Student: A tryptophan sits at the heart of this site on SufE, a cysteine desulfuration protein from Hyphomicrobiales. The target sequence is MPGPNGDHDRTEAMSTIPEYLDALKARFPSGGDWGEKLAAVLAMEAELPMMPMEEKTPDTRFHGCQSQIWLVVGRDPETGRFVMKVDSDARIMRGLLAIAHGYYHDRMPEEIAAHPPILLRDAGLLDALAPSRANGFYRLLLHIHGLGSEMAARAKDQVA

The starting 63-residue minibinder is SLSEEDERFLEEAKRFADRLARSDDASAREFARFLRELIRLFISGRIGNRAEFLEFLEERFKL

Computed backbone of the complex, before any changes:
């Protein structure tokens, strides 16, 4: 009978959205220097998983932002968790997408629904960006949150 | 004229440029040189605000 190594994997792999947000705030202190915030966002680019080129199509484009953004969402059939792939042709946006990915990817839809993007905005990361890019990113976050919330609502909508 | 908020921003941008100018990475040094150019244009009034500054920076480096 295989041992309890699964407890270690479960614990190591499972951060909550609040825990991720707290870790993120430690990397981007409120009131911090503009250059530090920009450098930290750009450094996050390395944490964005690669999106396969064949998935970057007109059908996967997100149109609420001036940057080219591709987004694919779904549910893991084994776990029921929200899964997403996202990419952009802009470096700042790729860094921001890594943050959005860490925040929402591999979460239960119910957890996503409970954590609207305003909480991420309050971390102060968007202060480093041109307003048009900041607004575009926030619209993307609202879209992702909406998709996760819809999934959560369907799971609960057994009795009206 | 420069607001207190603009002066703080430019000071922060200058500090970042100085840090990058000392980097062993040629790309970082190039970024620093462009950042210093934008700072000069802002001070001279050729760039009117922070939003315009950031748009130029992001376009030049595809940020």

How does it meet that tryptophan?

Tutor: Its three helices all contact the target's Trp34, and the third also runs along target residues 127 to 133. Every structure and outcome here is a prediction, with no affinity measured. Each design is compared with the parent sequence, the best so far.

Student: What happens with binder replacements Phe16 to Ser, Leu54 to Val and Leu63 to Trp?

Tutor: Phe16 covers the target's Trp34, Gly35 and Ala39, Leu54 meets Trp34, Leu129 and Ala130, and Leu63 rests against Ile92. Computed binding goes down sharply. No reliable pose emerges; shrinking two hydrophobic contacts while enlarging another may spoil the fit.

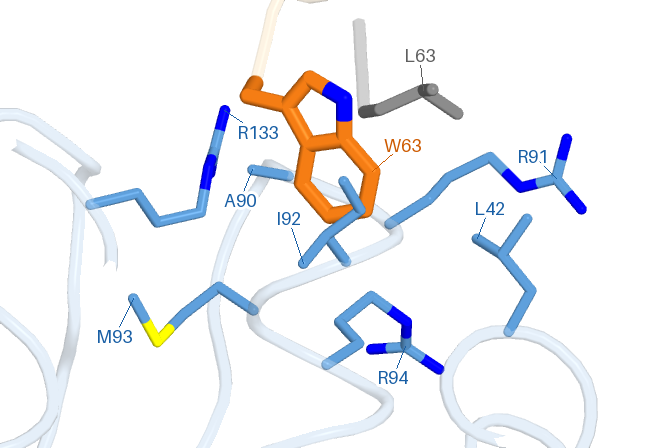
Leu63 to Trp, laid onto the earlier pose near target Arg91, Ile92 and Arg133, with old side chain gray, new orange and target blue. The close-ups each come from a single predicted structure, whose polar contacts are dashed; the discussion ignores those that don't recur across predictions.

Student: And Phe16 to Leu, Lys62 to Asp and Leu63 to Gln?

Tutor: Phe16 and Leu63 sit as before, and Lys62 grazes target residues 89 to 91. The design scores below the parent. Asp62 pairs with the target's Arg133, but Leu16 keeps only Gly35 and Gln63 loses its hold, which probably outweighs the salt bridge.

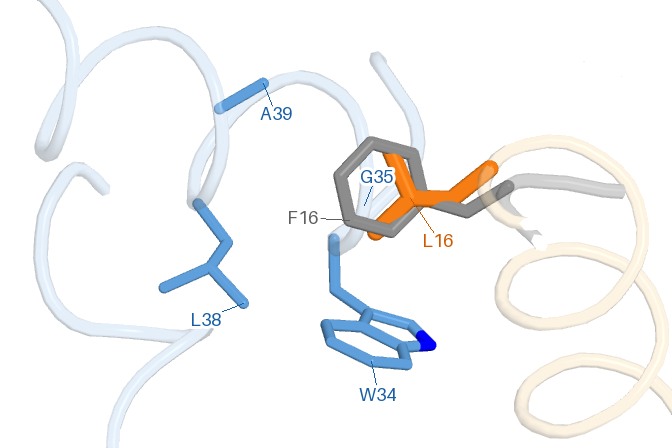
Phe16 to Leu beside target Trp34, Gly35 and Ala39.

Student: What about Phe31 to Tyr, Glu58 to Asn and Leu63 to Ile?

Tutor: Phe31 brushes the target's Leu38, Glu58 bonds to Ala130's backbone and Arg133, and Leu63 meets Ile92. The calculation strongly disfavors this. The pose is uncertain, though neutral Asn cannot supply Glu58's salt bridge.

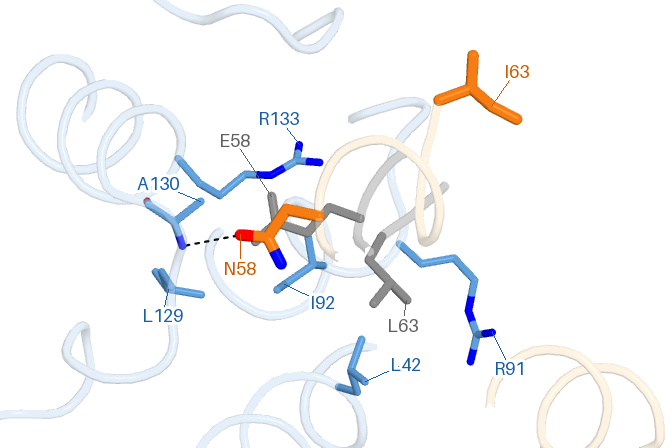
Glu58 to Asn and Leu63 to Ile near target Ile92, Ala130 and Arg133.

Student: Phe16 to Tyr with Lys62 to Asn?

Tutor: Phe16 lies across the target's Trp34, Gly35 and Ala39, while Lys62 is peripheral. Computed binding goes up, making this the parent. Tyr16 keeps those contacts, Asn62 skims Arg91, and binder Glu55 gains the target's Pro131. A ring likely suits the flat surface over glycine, but neither replacement is isolated.

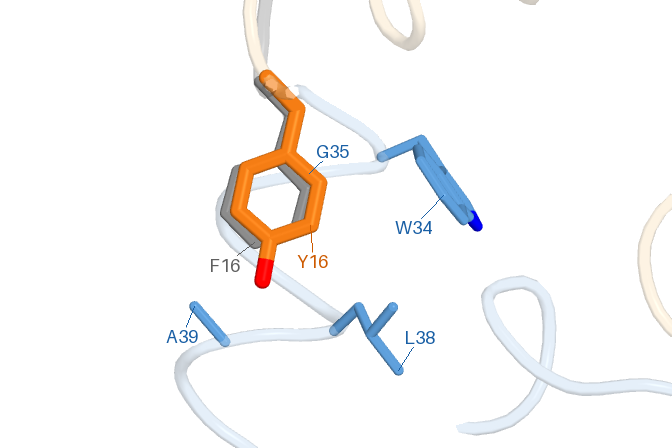
Phe16 to Tyr against target Trp34, Gly35 and Ala39.

Student: How about Glu12 to Phe and Leu63 to Met?

Tutor: Glu12 hydrogen-bonds to the backbone of the target's Trp34, despite nearby Asp33's like charge; Leu63 holds Ile92. This scores far below the parent. There is no dependable pose, and Phe's inability to accept that bond may contribute.

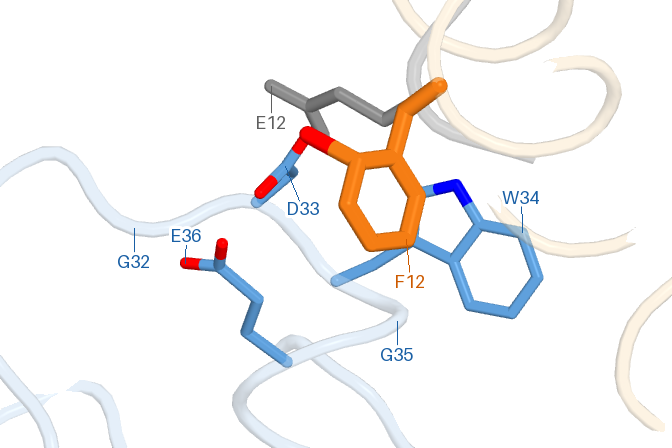
Glu12 to Phe near target Asp33 and Trp34.

Student: Arg19 to Lys, Leu54 to Ile and Leu57 to Phe?

Tutor: Arg19 skims the target's Gly35 and Glu36, and both leucines touch Trp34. The calculation disfavors the combination. Ile54 keeps its partners and Phe57 adds Leu38, but binder Glu55 loses Pro131 and its hydrogen bonds to Ser132, suggesting the third helix shifts.

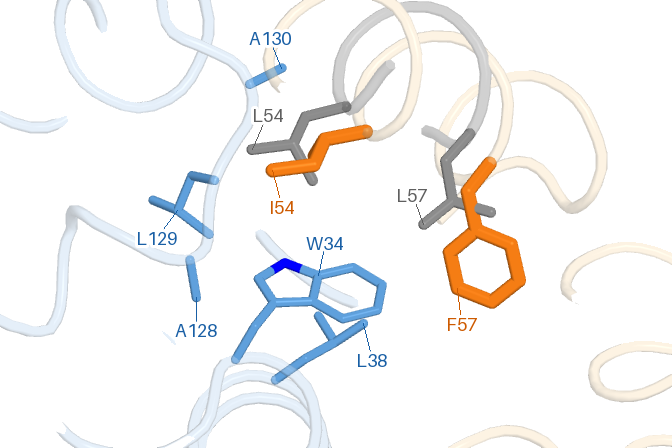
Leu54 to Ile and Leu57 to Phe around target Trp34, Leu38 and Leu129.

Student: What of Phe9 to Ile and Glu11 to Arg?

Tutor: Phe9 leans on the target's Trp34; Glu11 has no lasting partner. Computed binding falls steeply. Ile9 still reaches Trp34, perhaps covering it less well, and binder Leu63 loses its backbone bond to Ile92. The contacts only partly explain the drop.

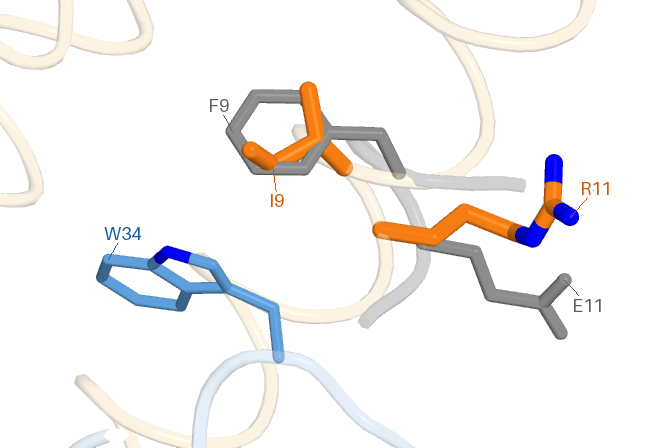
Phe9 to Ile and Glu11 to Arg, with target Trp34.

Student: Leu54 to Lys and Leu57 to Ile?

Tutor: Both leucines flank the target's Trp34. The design scores below the parent. Lys54 bonds to Asp127's backbone while binder Arg50 loses that bond, and neither new residue holds Trp34, a likely cost in hydrophobic burial.

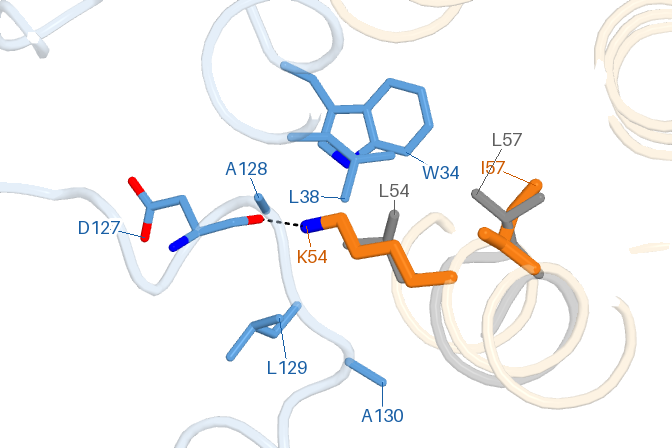
Leu54 to Lys and Leu57 to Ile near target Trp34 and Asp127.

Student: Suppose Arg15 to Ile comes with Leu54 to Phe?

Tutor: Arg15 forms a salt bridge with the target's Asp33, and Leu54 fits between Trp34 and Leu129. This is heavily disfavored by the calculation. No trustworthy pose remains; lost charge pairing or crowding could be responsible.

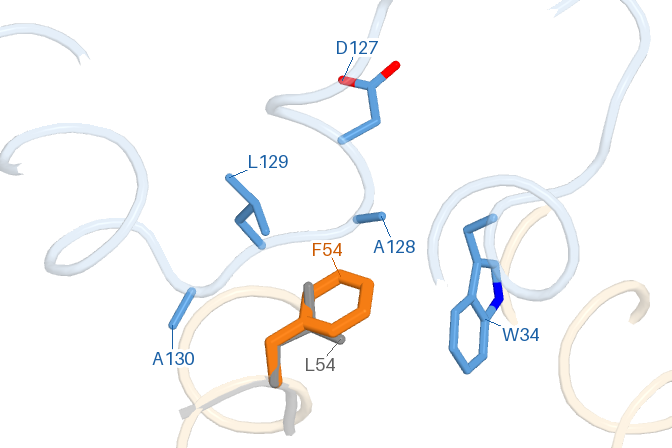
Leu54 to Phe among target Trp34, Leu129 and Ala130.

Student: Tyr16 to His and Glu55 to Asp?

Tutor: Tyr16 spans the target's Trp34, Gly35 and Ala39, and Glu55 hydrogen-bonds to Ser132. Computed binding goes down a long way. His16 misses Ala39 and Asp55 only grazes Ser132, so both seem too short.

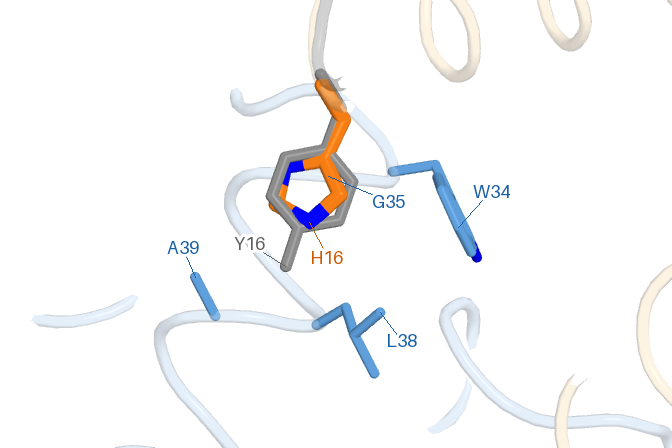
Tyr16 to His beside target Trp34, Gly35 and Ala39.

Student: Arg15 to Ala and Leu35 to Gln?

Tutor: Arg15 pairs with the target's Asp33, and Leu35 touches Trp34. The parent scores above this design. The salt bridge disappears and Gln35 puts a polar group against the indole; either could hurt.

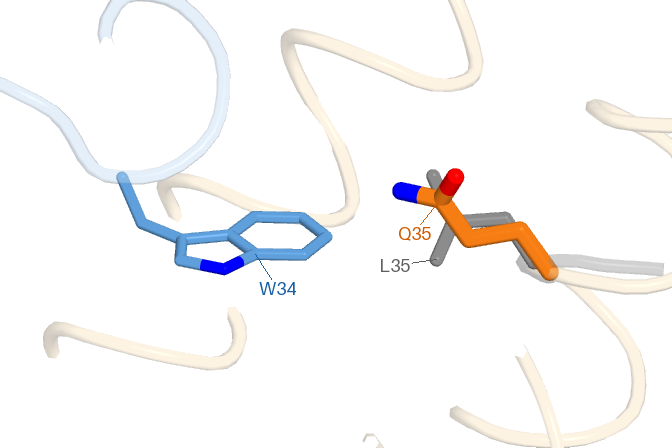
Leu35 to Gln next to target Trp34.

Student: What about Glu12 to Gln and Leu54 to Ile?

Tutor: Glu12 sits by the target's Asp33 and bonds to Trp34, which Leu54 also touches. Computed binding goes down. Gln12 keeps the bond without the repulsion, yet binder Tyr16 loses Trp34 and Glu55 loses Pro131, perhaps because branched Ile seats differently.

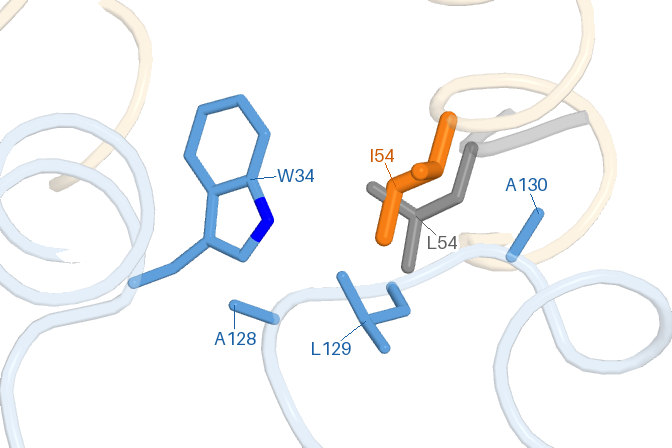
Leu54 to Ile near target Trp34, Leu129 and Ala130.

Student: Phe31 to Glu and Leu63 to Glu?

Tutor: Phe31 brushes the target's Leu38, and Leu63 meets Ile92. The design lands far below the parent. Glu31 pairs with Arg91, but Glu63 finds no partner, and binder Tyr16 and Leu35 leave Trp34. Charge at these hydrophobic positions apparently rearranges the interface.

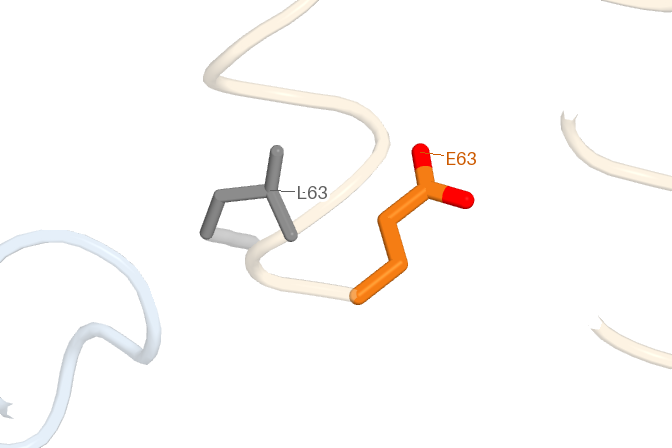
Leu63 to Glu, with the old binder laid onto the new pose and no target residue close enough to draw.

Student: And Phe56 to Glu with Phe61 to Ala?

Tutor: Neither third-helix ring has a steady target contact. The calculation favors this design, and it becomes the parent. The new residues lack target partners too, so contacts do not explain the gain.

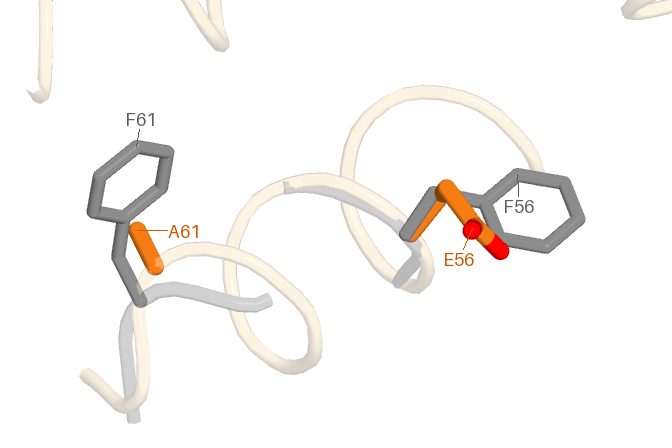
Phe56 to Glu and Phe61 to Ala, with no target residue close enough to draw.

Student: Arg46 to Lys and Leu54 to Ile?

Tutor: Arg46 sits in a loop without target partners; Leu54 meets the target's Trp34, Leu129 and Ala130. This scores below the parent. Ile54 retains them, but as in the earlier Ile54 designs, binder Glu55 loses Pro131 and Ser132's backbone. That recurrence implicates the isoleucine.

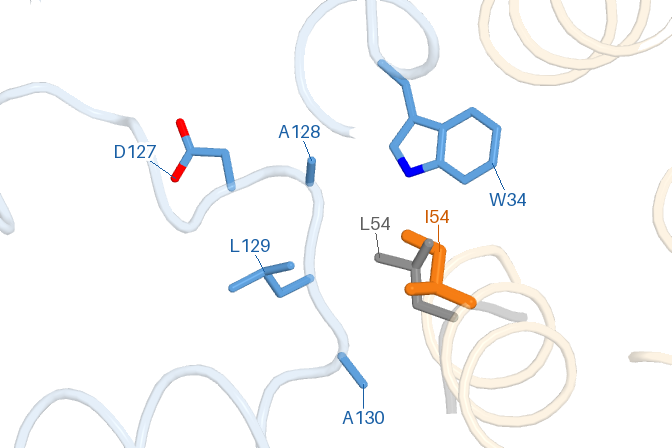
Leu54 to Ile among target Trp34, Leu129 and Ala130.

Student: Phe31 to Tyr and Leu57 to Met?

Tutor: Phe31 lightly touches the target's Leu38, and Leu57 meets Trp34. Computed binding drops greatly. Met57 adds Leu38, but Tyr31 disengages, binder Leu35 loses Trp34, and Leu63's backbone bond to Ile92 breaks. The hydrophobic cluster may be disturbed.

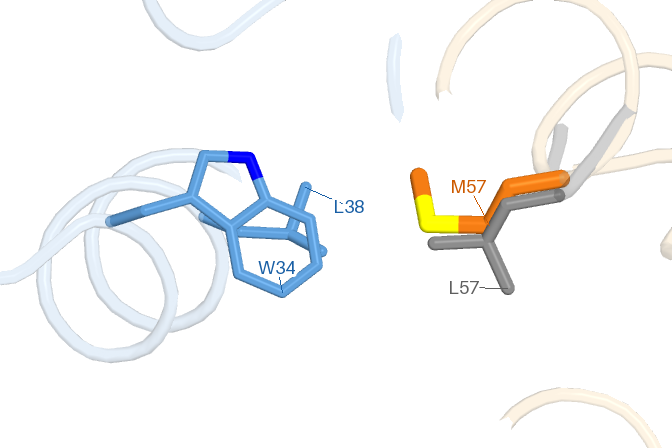
Leu57 to Met beside target Trp34 and Leu38.

Student: Phe9 to Ile, Glu12 to Asp and Tyr16 to Glu?

Tutor: All three old residues contact the target's Trp34, with Tyr16 now reaching Leu38 too. The calculation strongly disfavors the set. No convincing pose forms, plausibly because two rings vanish and more acid gathers near Asp33.

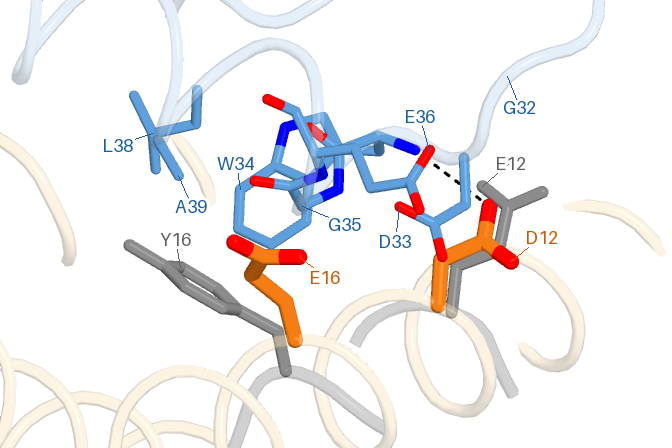
Glu12 to Asp and Tyr16 to Glu near target Asp33, Trp34 and Leu38.

Student: What about Arg19 to Gln, Ser27 to Asp and Phe34 to Ile?

Tutor: Arg19 skims the target's Gly35 and Glu36, while the binder's Ser27 and Phe34 have no steady target partners. Computed binding goes up, giving a new parent. None of the new residues holds the target, leaving the gain unexplained by contacts.

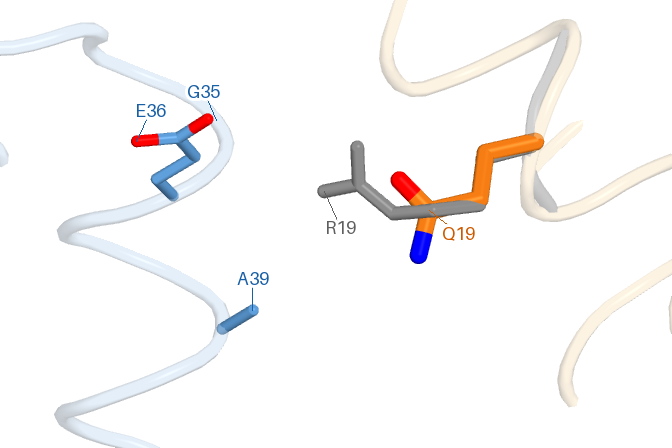
Arg19 to Gln near target Gly35, Glu36 and Ala39.

Student: Which design comes out best overall?

Tutor: That last one, which scores far above the start with a confidently predicted interface. It carries Tyr16, Gln19, Asp27, Ile34, Glu56, Ala61 and Asn62, and reads SLSEEDERFLEEAKRYADQLARSDDADAREFARILRELIRLFISGRIGNRAEFLEELEERANL

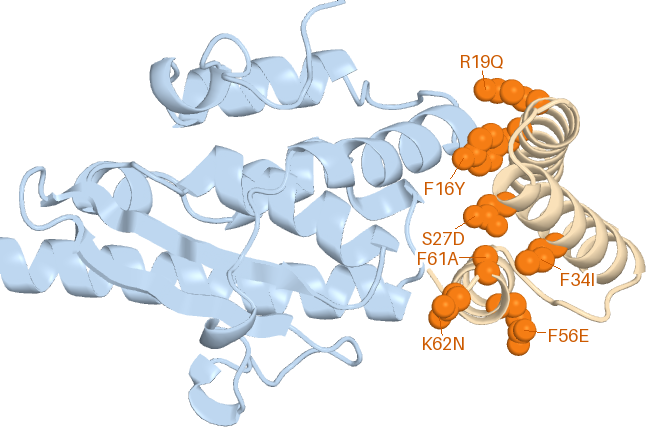
The final complex, target pale blue and binder pale orange, with changed side chains as orange spheres.

Student: So what does this target want?

Tutor: The predictions favor enclosing its Trp34 with binder Phe9, Ala13, Tyr16, Leu35, Leu54 and Leu57, with Phe31 against its Leu38 and Leu63 against its Ile92. They favor long polar side chains around the rim: binder Glu12 for Trp34's backbone, Arg15 for Asp33, Arg50 for Asp127's backbone, Glu55 for Ser132 and Glu58 for Arg133.

They disfavor designs that lose the large rings at 9 or 16, shorten the rim's acids, add polarity to the hydrophobic cluster, or replace Phe31, Leu54, Leu57 or Leu63, even conservatively. Positions without firm target contacts offer more room for change. Since replacements always come in groups, each single-position preference remains an inference.